Tuning a minibinder against a DUF3737 family protein

The target, a DUF3737 family protein from the Terrabacteria group (possibly a single domain of it): MFRRASKITLKNVTLPNASETLWNCQNIHLEEVSAKGDYFLMNSKDIIVKDFSLDGNYAFDGAKNVEIHHAKMLSKDSFWNCENVVVYDSTIIGEYLGWNSKNITFINCVIDSNQGMCYMDNIKMVNCKLLNTDLCFEFSTVNAEINSNIDSVKNPISGTIKAKKIKELILDEKLIDPSKTIIEEEK

The starting design, a 66-residue minibinder: MSDIYADDDDELEIIIENPTVTGPPIVDEETGEITFPVTPVGDKPIVVEVKKSDGTVKNVKVIIEN

Predicted complex (target, then binder):
């Protein structure tokens, strides 16, 4: 539903059958939208979302220029292949968050994502919490301020990771240069 | 799967407020009329507007479903 539209405004809308909705669209404003379905917002651009609820996998695949406020997402493989995304005050639950994406910033977010935030170029996290998140940041450039423990971090490329405690830190010198990533734990 | 989409040469603008959209929109091939199956979300008026980028407004029919 809704493909190749040039401007879309949805306000106070429920989409119980939203699979493959908003594909190849642009100039999208969603406010108070609740959606259920896979592949929501594929290859769409110039997106502003406020007060959003989603239950469905593969959300935002290939999306560009995205700003999100107050979202609750149950979505594995979300934000794959994205560029220029900022997410505020949101909760995202689902494995493999953000793979192959460039320039994603999470601010005041709660994230639960096994092998999340891997293969990313320039991920930033400000005042975020990572719950049940293991093997994260693999082959990513990352600057993250995490106000929780992290279950495990694996082979980041470069940057800074601040957290309370990283329960397991996996650095393989055959694959990455550990000196390029600053790891800072709360004492 | 039924979709609302622009023709190759046209851009489509869509405004929807206050429904649950219960199924895919249906386009009448003869008239171009677009029918939306909906139920209300709360008591606010349902708005569905579809227009082309040239300002042409599409005929939209809203069907309230139980």
């Amino acid at each position: 539903m809704f493909r190749r539209a040039s401007k879309i405004t949805l306000k106070n809308v429920t989409l119980p059958n939203a699979s493959e909705t908003l594909w190849n669209c642009q100039n999208i404003h969603l406010e108070e939208v609740s959606a259920k379905g896979d592949y929501f917002l594929m290859n769409s651009k110039d997106i502003i979302v406020k007060d959003f609820s989603l239950d469905g996998n593969y959300a935002f695949d290939g999306a560009k220029n995205v700003e999100i406020h107050h979202a609750k997402m149950l979505s594995k493989d979300s934000f794959w292949n994205c560029e220029n995304v900022v997410v505020y005050d949101s909760t995202i639950i689902g494995e493999y968050l953000g793979w192959n994406s460039k320039n994603i910033t999470f601010i005041n977010c709660v994230i639960d994502s096994n092998q999340g935030m891997c293969y990313m170029d320039n991920i930033k996290m400000v005042n975020c919490k990572l719950l049940n998140t293991d093997l994260c940041f693999e082959f990513s450039t990352v600057n993250a301020e995490i106000n929780s423990n992290i279950d495990s971090v694996k082979n980041p490329i470069s940057g800074t990771i601040k957290a309370k405690k990283i329960k397991e830190l996996i650095l393989d010198e055959k694959l990455i240069d550990p000196s390029k990533t600053i790891i800072e734990e709360e004492k | 799967m039924s979709d609302i989409y622009a023709d190759d040469d046209d851009e489509l603008e869509i405004i929807i407020e206050n429904p649950t959209v219960t199924g895919p929109p249906i386009v009448d091939e003869e008239t171009g009329e677009i029918t939306f199956p909906v139920t209300p979300v709360g008591d606010k008026p349902i708005v569905v507007e579809v227009k082309k980028s040239d300002g042409t407004v599409k005929n939209v029919k809203v069907i309230i479903e139980n």

The site lay at the target's N-terminal end. The binder's first two strands paired backbone to backbone along the target from Ser6 to Thr14, while its opening loop met target Met1, Phe2 and Arg3. All structures and binding changes here were computed, not measured in the lab. Each mutant was made from the best design so far and compared with it.

1. The first mutant combined S2Q, L12N, N18L and F36W. Binder Ser2 had grazed target Met1, and binder Phe36 had rested against target Phe2. The binder's Leu12 had hydrogen-bonded to target Ser6 and Lys7, and its Asn18 to target Lys11 and Asn12. As I see it, this was a large loss for predicted binding. No reliable complex emerged, and the blame could not be assigned to any one mutation.

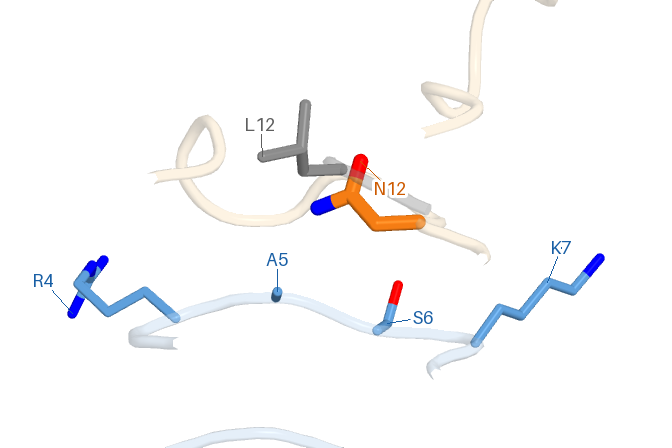
L12N beside target Arg4, Ala5, Ser6 and Lys7, with the old side chain gray, the new one orange and target residues blue. Dashes in these pictures mark polar contacts in a single prediction; only those that persist from model to model count as bonds in the text.

2. E17D and T20F changed strand residues that had leaned on target Lys11 and on target Thr14 and Pro16, respectively. This form was predicted to grip the target far less tightly. It could not be placed with confidence, leaving unclear whether the shorter acid or the bulky ring mattered more.

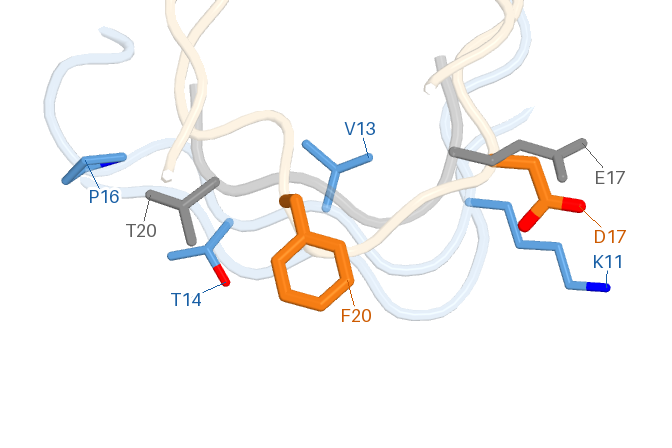
E17D and T20F with target Lys11, Val13, Thr14 and Pro16.

3. L12Q put a polar side chain on the first strand, where the backbone had bonded to target Ser6 and Lys7. The mutant was expected to bind less avidly than the best design so far. Backbone pairing with target Ser6 was partly lost, as was some distant packing against target Met1, Phe2 and Arg3. Leucine may have helped seat the whole strand.

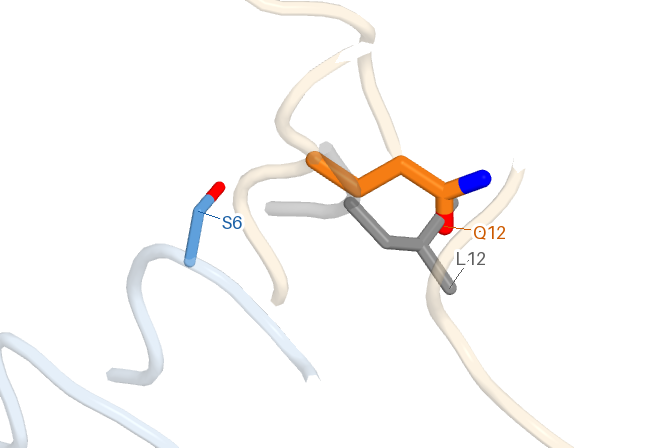
L12Q next to target Ser6.

4. N18Q lengthened a loop residue that had hydrogen-bonded to target Lys11 and Asn12. With it, the modelled association seemed to deteriorate. Glutamine kept those bonds and added packing against target Asn12, so the contacts did not explain the decline.

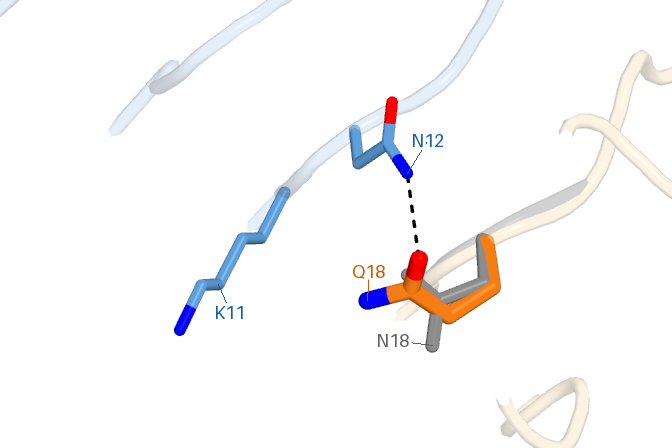
N18Q with target Lys11 and Asn12.

5. I14Q replaced a first-strand residue that had nestled against target Phe2 and Ile8 while pairing with target Lys7 and Thr9. I read the prediction as a large loss for binding. No dependable bound arrangement was found, probably because a polar amide suited this greasy patch poorly.

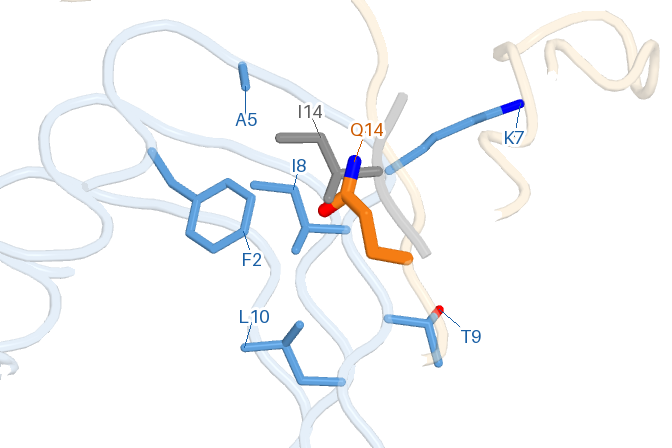
I14Q among target Phe2, Ala5, Lys7, Ile8, Thr9 and Leu10.

6. P19Q and F36V altered a second-strand proline paired with target Thr14 and a fourth-strand ring touching target Phe2. This form gripped less tightly in the prediction. Binder Gln19 added a backbone bond to target Asn12, but binder Val36 made no lasting contact. Losing the aromatic packing was a plausible cause, though F36V was never tried alone.

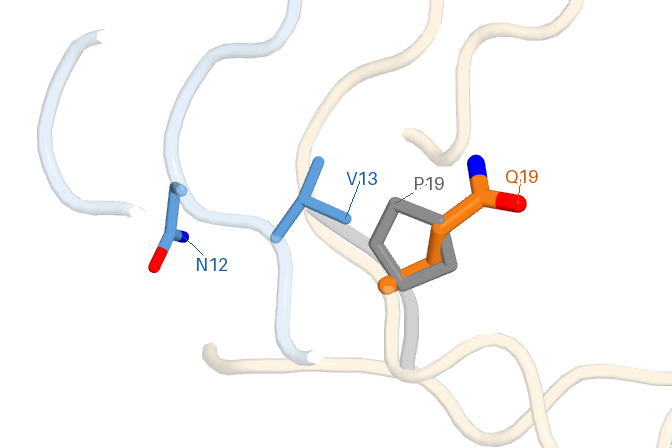
P19Q near target Asn12 and Val13.

7. E17Q removed the charge from a side chain lying against target Lys11. The mutant was expected to bind about as well as the best design so far and was not kept. Glutamine only brushed target Lys11, Asn12 and Val13, suggesting that the charge had contributed little.

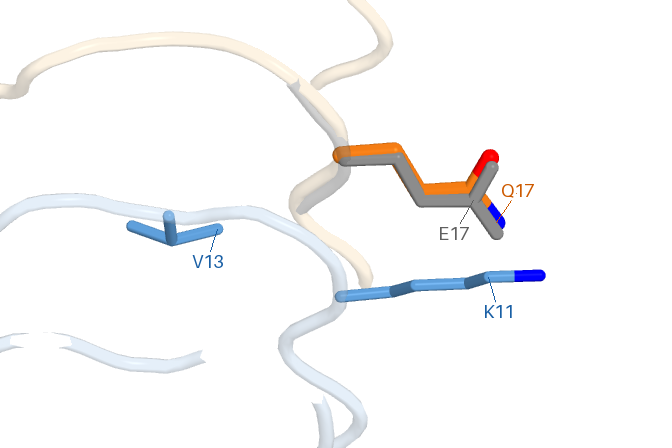
E17Q with target Lys11 and Val13.

8. I4V and P24R changed two loops. Binder Ile4 had touched target Phe2 and paired with target Arg3, while binder Pro24 had no regular partner. With these mutations, the modelled association seemed to improve, and both were carried forward. Valine kept the old contacts and added a backbone bond to target Met1. Arginine, long and polar at its tip, lay against that methionine and hydrogen-bonded to the backbone of target Ser19. Target Arg3 gained a backbone bond to binder Ala6 but lost packing with binder Asp3. Either mutation may have helped secure the target's N-terminus.

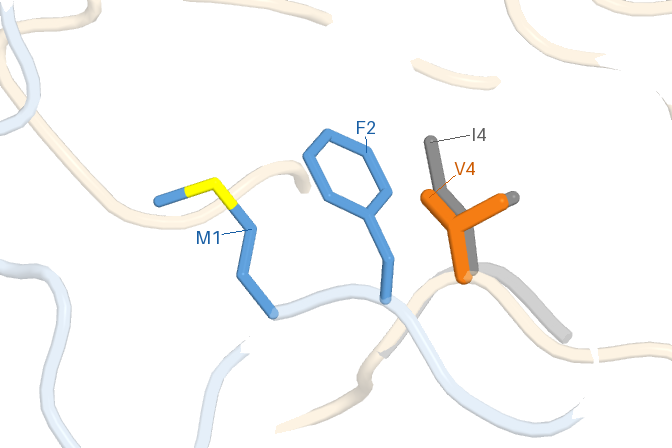
I4V beside target Met1 and Phe2.

9. Next came V4Y, D8W, E11R and L12W. Binder Val4 had held the target's first three residues, binder Asp8 had skimmed target Arg4, and binder Glu11 and Leu12 had met the target around Ser6. To my eye, the set was a loss for predicted binding. Binder Arg11 and Trp12 made backbone bonds to target Ser6, but binder Tyr4 and Trp8 found no stable contact, and binder Asp3 lost its hold on target Met1 and Arg3. The large rings may have dislodged the opening loop.

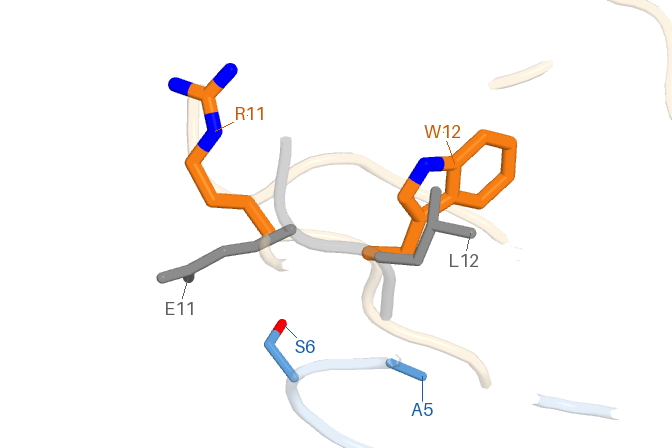
L12W and E11R with target Ala5 and Ser6.

10. L12M and E13A changed strand neighbors, the first paired with target Ser6 and Lys7, the second lying along that lysine. This form was predicted to grip less tightly. Methionine paired only with target Ser6, and alanine hardly reached the target. Either change could have loosened this end of the strand.

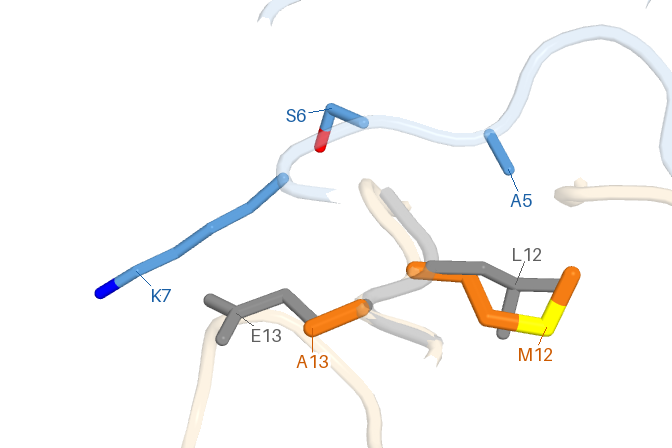
L12M and E13A with target Ala5, Ser6 and Lys7.

11. P19V replaced the proline paired with target Thr14. The mutant was expected to bind more avidly than the best design so far and took its place. Valine added a backbone bond to target Asn12, although binder Ala6 lost its bond to target Arg3. Proline lacks a backbone NH, so supplying one probably extended the strand pairing. Glutamine had made the same bond in mutant 6, where F36V or glutamine's weaker preference for strands may have offset it.

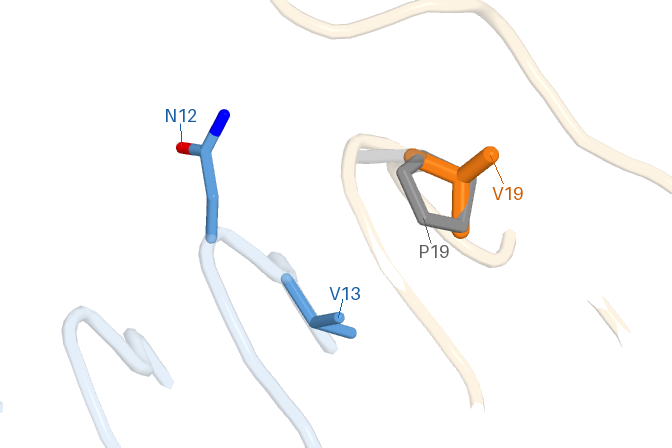
P19V near target Asn12 and Val13.

12. E13Y, I15F, N18R and V19Q came together. The first two positions had touched target Lys7 and, faintly, Thr9; the others had paired with target Lys11, Asn12 and Thr14. With this set, the computed association seemed to deteriorate sharply. There was no trustworthy complex to inspect, though replacing binder Asn18 may have contributed, given mutant 4.

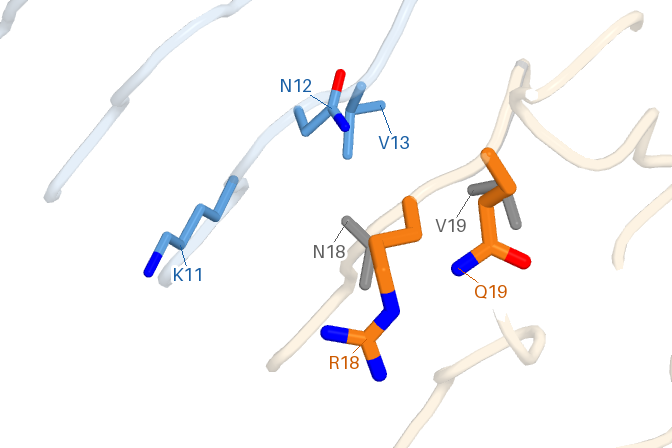
N18R and V19Q with target Lys11, Asn12 and Val13.

13. This mutant carried A6G, V19L, T39K and P40K. Binder Ala6 had bonded to target Arg4 and binder Val19 to target Asn12 and Thr14, while the other two had no persistent contact. I read the set as a non-event for predicted binding, and it was dropped. Leucine preserved the pairing, glycine added a backbone bond to target Arg3, and neither lysine engaged. Any benefit may have been cancelled as binder Arg24 neared the like-charged target Arg3 and binder Val41 left target Asn12.

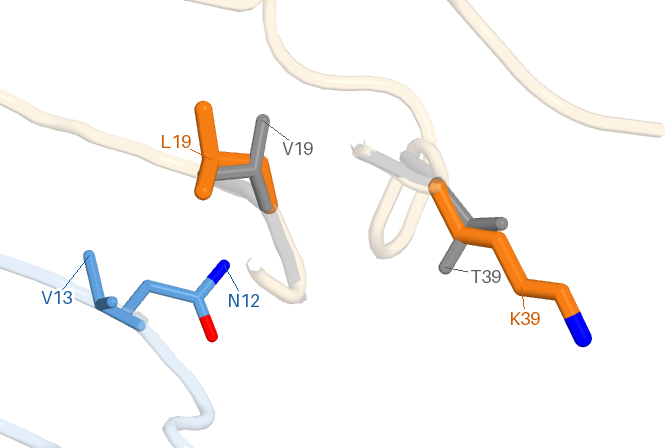
V19L and T39K, shown with target Asn12 and Val13.

14. I14F enlarged the side chain tucked against target Phe2 and Ile8. This form was modelled as gripping about as tightly and was not adopted. The ring kept that packing and reached target Ala5, but binder Val4 and Leu12 lost some contacts. The patch apparently tolerated extra hydrophobic bulk at some cost nearby.

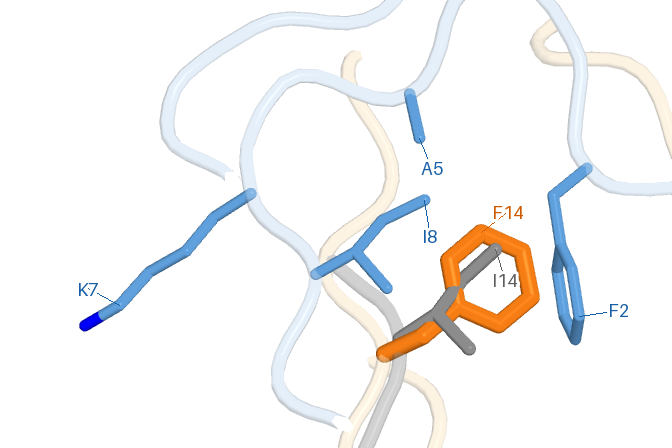
I14F among target Phe2, Ala5, Lys7 and Ile8.

15. Y5E, A6G and D7T rewrote the opening loop, alongside V21I in the second strand. Binder Tyr5 had touched target Arg3, binder Ala6 had bonded to target Arg4, and binder Asp7 had no steady partner. Binder Val21 had sat against target Met1 and Leu15. The mutant was expected to bind more avidly, and all four mutations were kept. Isoleucine also reached target Phe2 and Val13. Glutamate lay against target Arg3 and Arg4, glycine paired with the former, and threonine grazed the latter. Fuller hydrophobic packing and an acid beside the arginines were both plausible reasons, but neither was isolated.

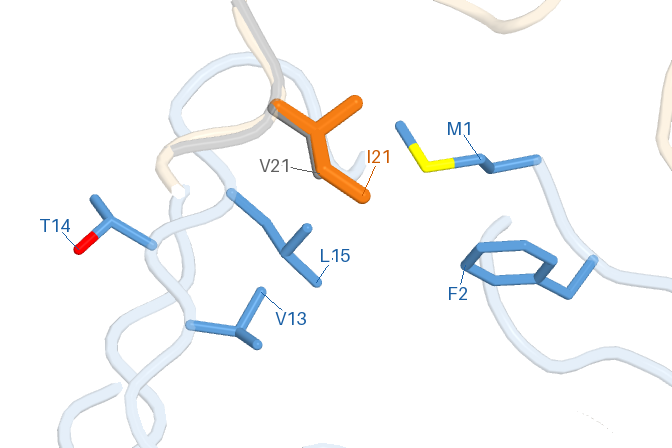
V21I among target Met1, Phe2, Val13, Thr14 and Leu15.

16. D43G and N66Q changed loop residues that had no sustained contact with the target. With them, the predicted association seemed to hold, and neither was retained. The replacements also stayed out of the interface, which probably explained the result.

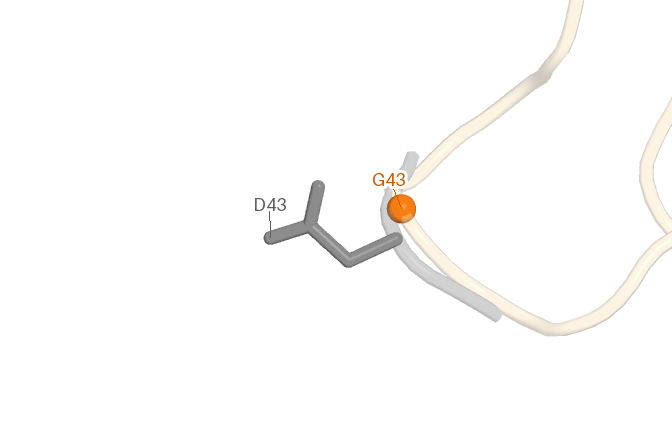
D43G, with no target residue close enough to draw.

17. L12F and N18P altered residues paired with target Ser6 and Lys7 and with target Lys11 and Asn12, respectively; the leucine had also touched target Ala5. The way I see it, this was a large loss for predicted binding. No convincing complex formed. Proline may have disrupted the backbone pairing, though the phenylalanine could have contributed too.

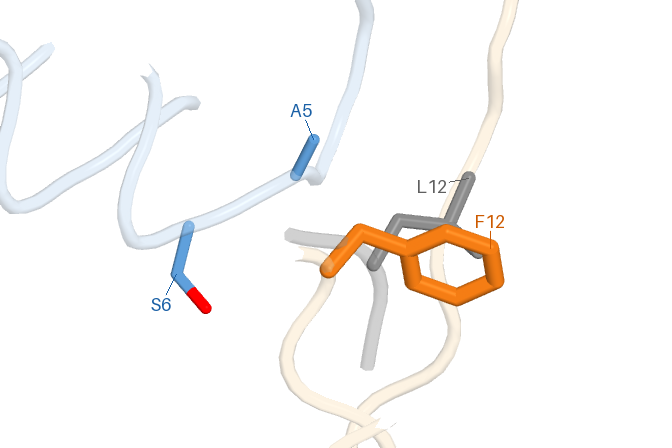
L12F beside target Ala5 and Ser6.

The overall best was mutant 15, carrying I4V, Y5E, A6G, D7T, P19V, V21I and P24R. It was predicted to bind far better than the start, with a confidently modelled interface.

Its sequence: MSDVEGTDDDELEIIIENVTITGRPIVDEETGEITFPVTPVGDKPIVVEVKKSDGTVKNVKVIIEN

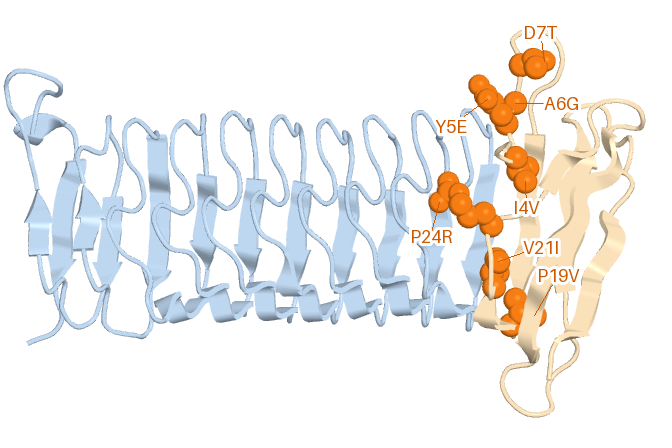
The whole final complex, with the target pale blue, the binder pale orange and side chains that differ from the start as orange spheres.

The predictions favored a binder whose positions 12 to 21 paired along the target's backbone and covered its hydrophobic patch around Phe2. Binder Ile14, Ile16, Ile21 and Phe36 supplied much of that cover, with phenylalanine tolerated at position 14. They also favored keeping binder Leu12 and Asn18, and giving position 19 a backbone NH, as valine did. The charge at binder position 17 appeared dispensable.

Around the target's Met1, Arg3 and Arg4, the favored binder had an acidic opening loop containing Val4 and Gly6, plus Arg24 reaching in from another loop, although these mutations arrived in groups. The predictions argued against glutamine at binder positions 12, 14 and 18. Less certainly, because other mutations came along, they also argued against proline at 18, a small side chain at 36 and new bulky rings at 4 and 8.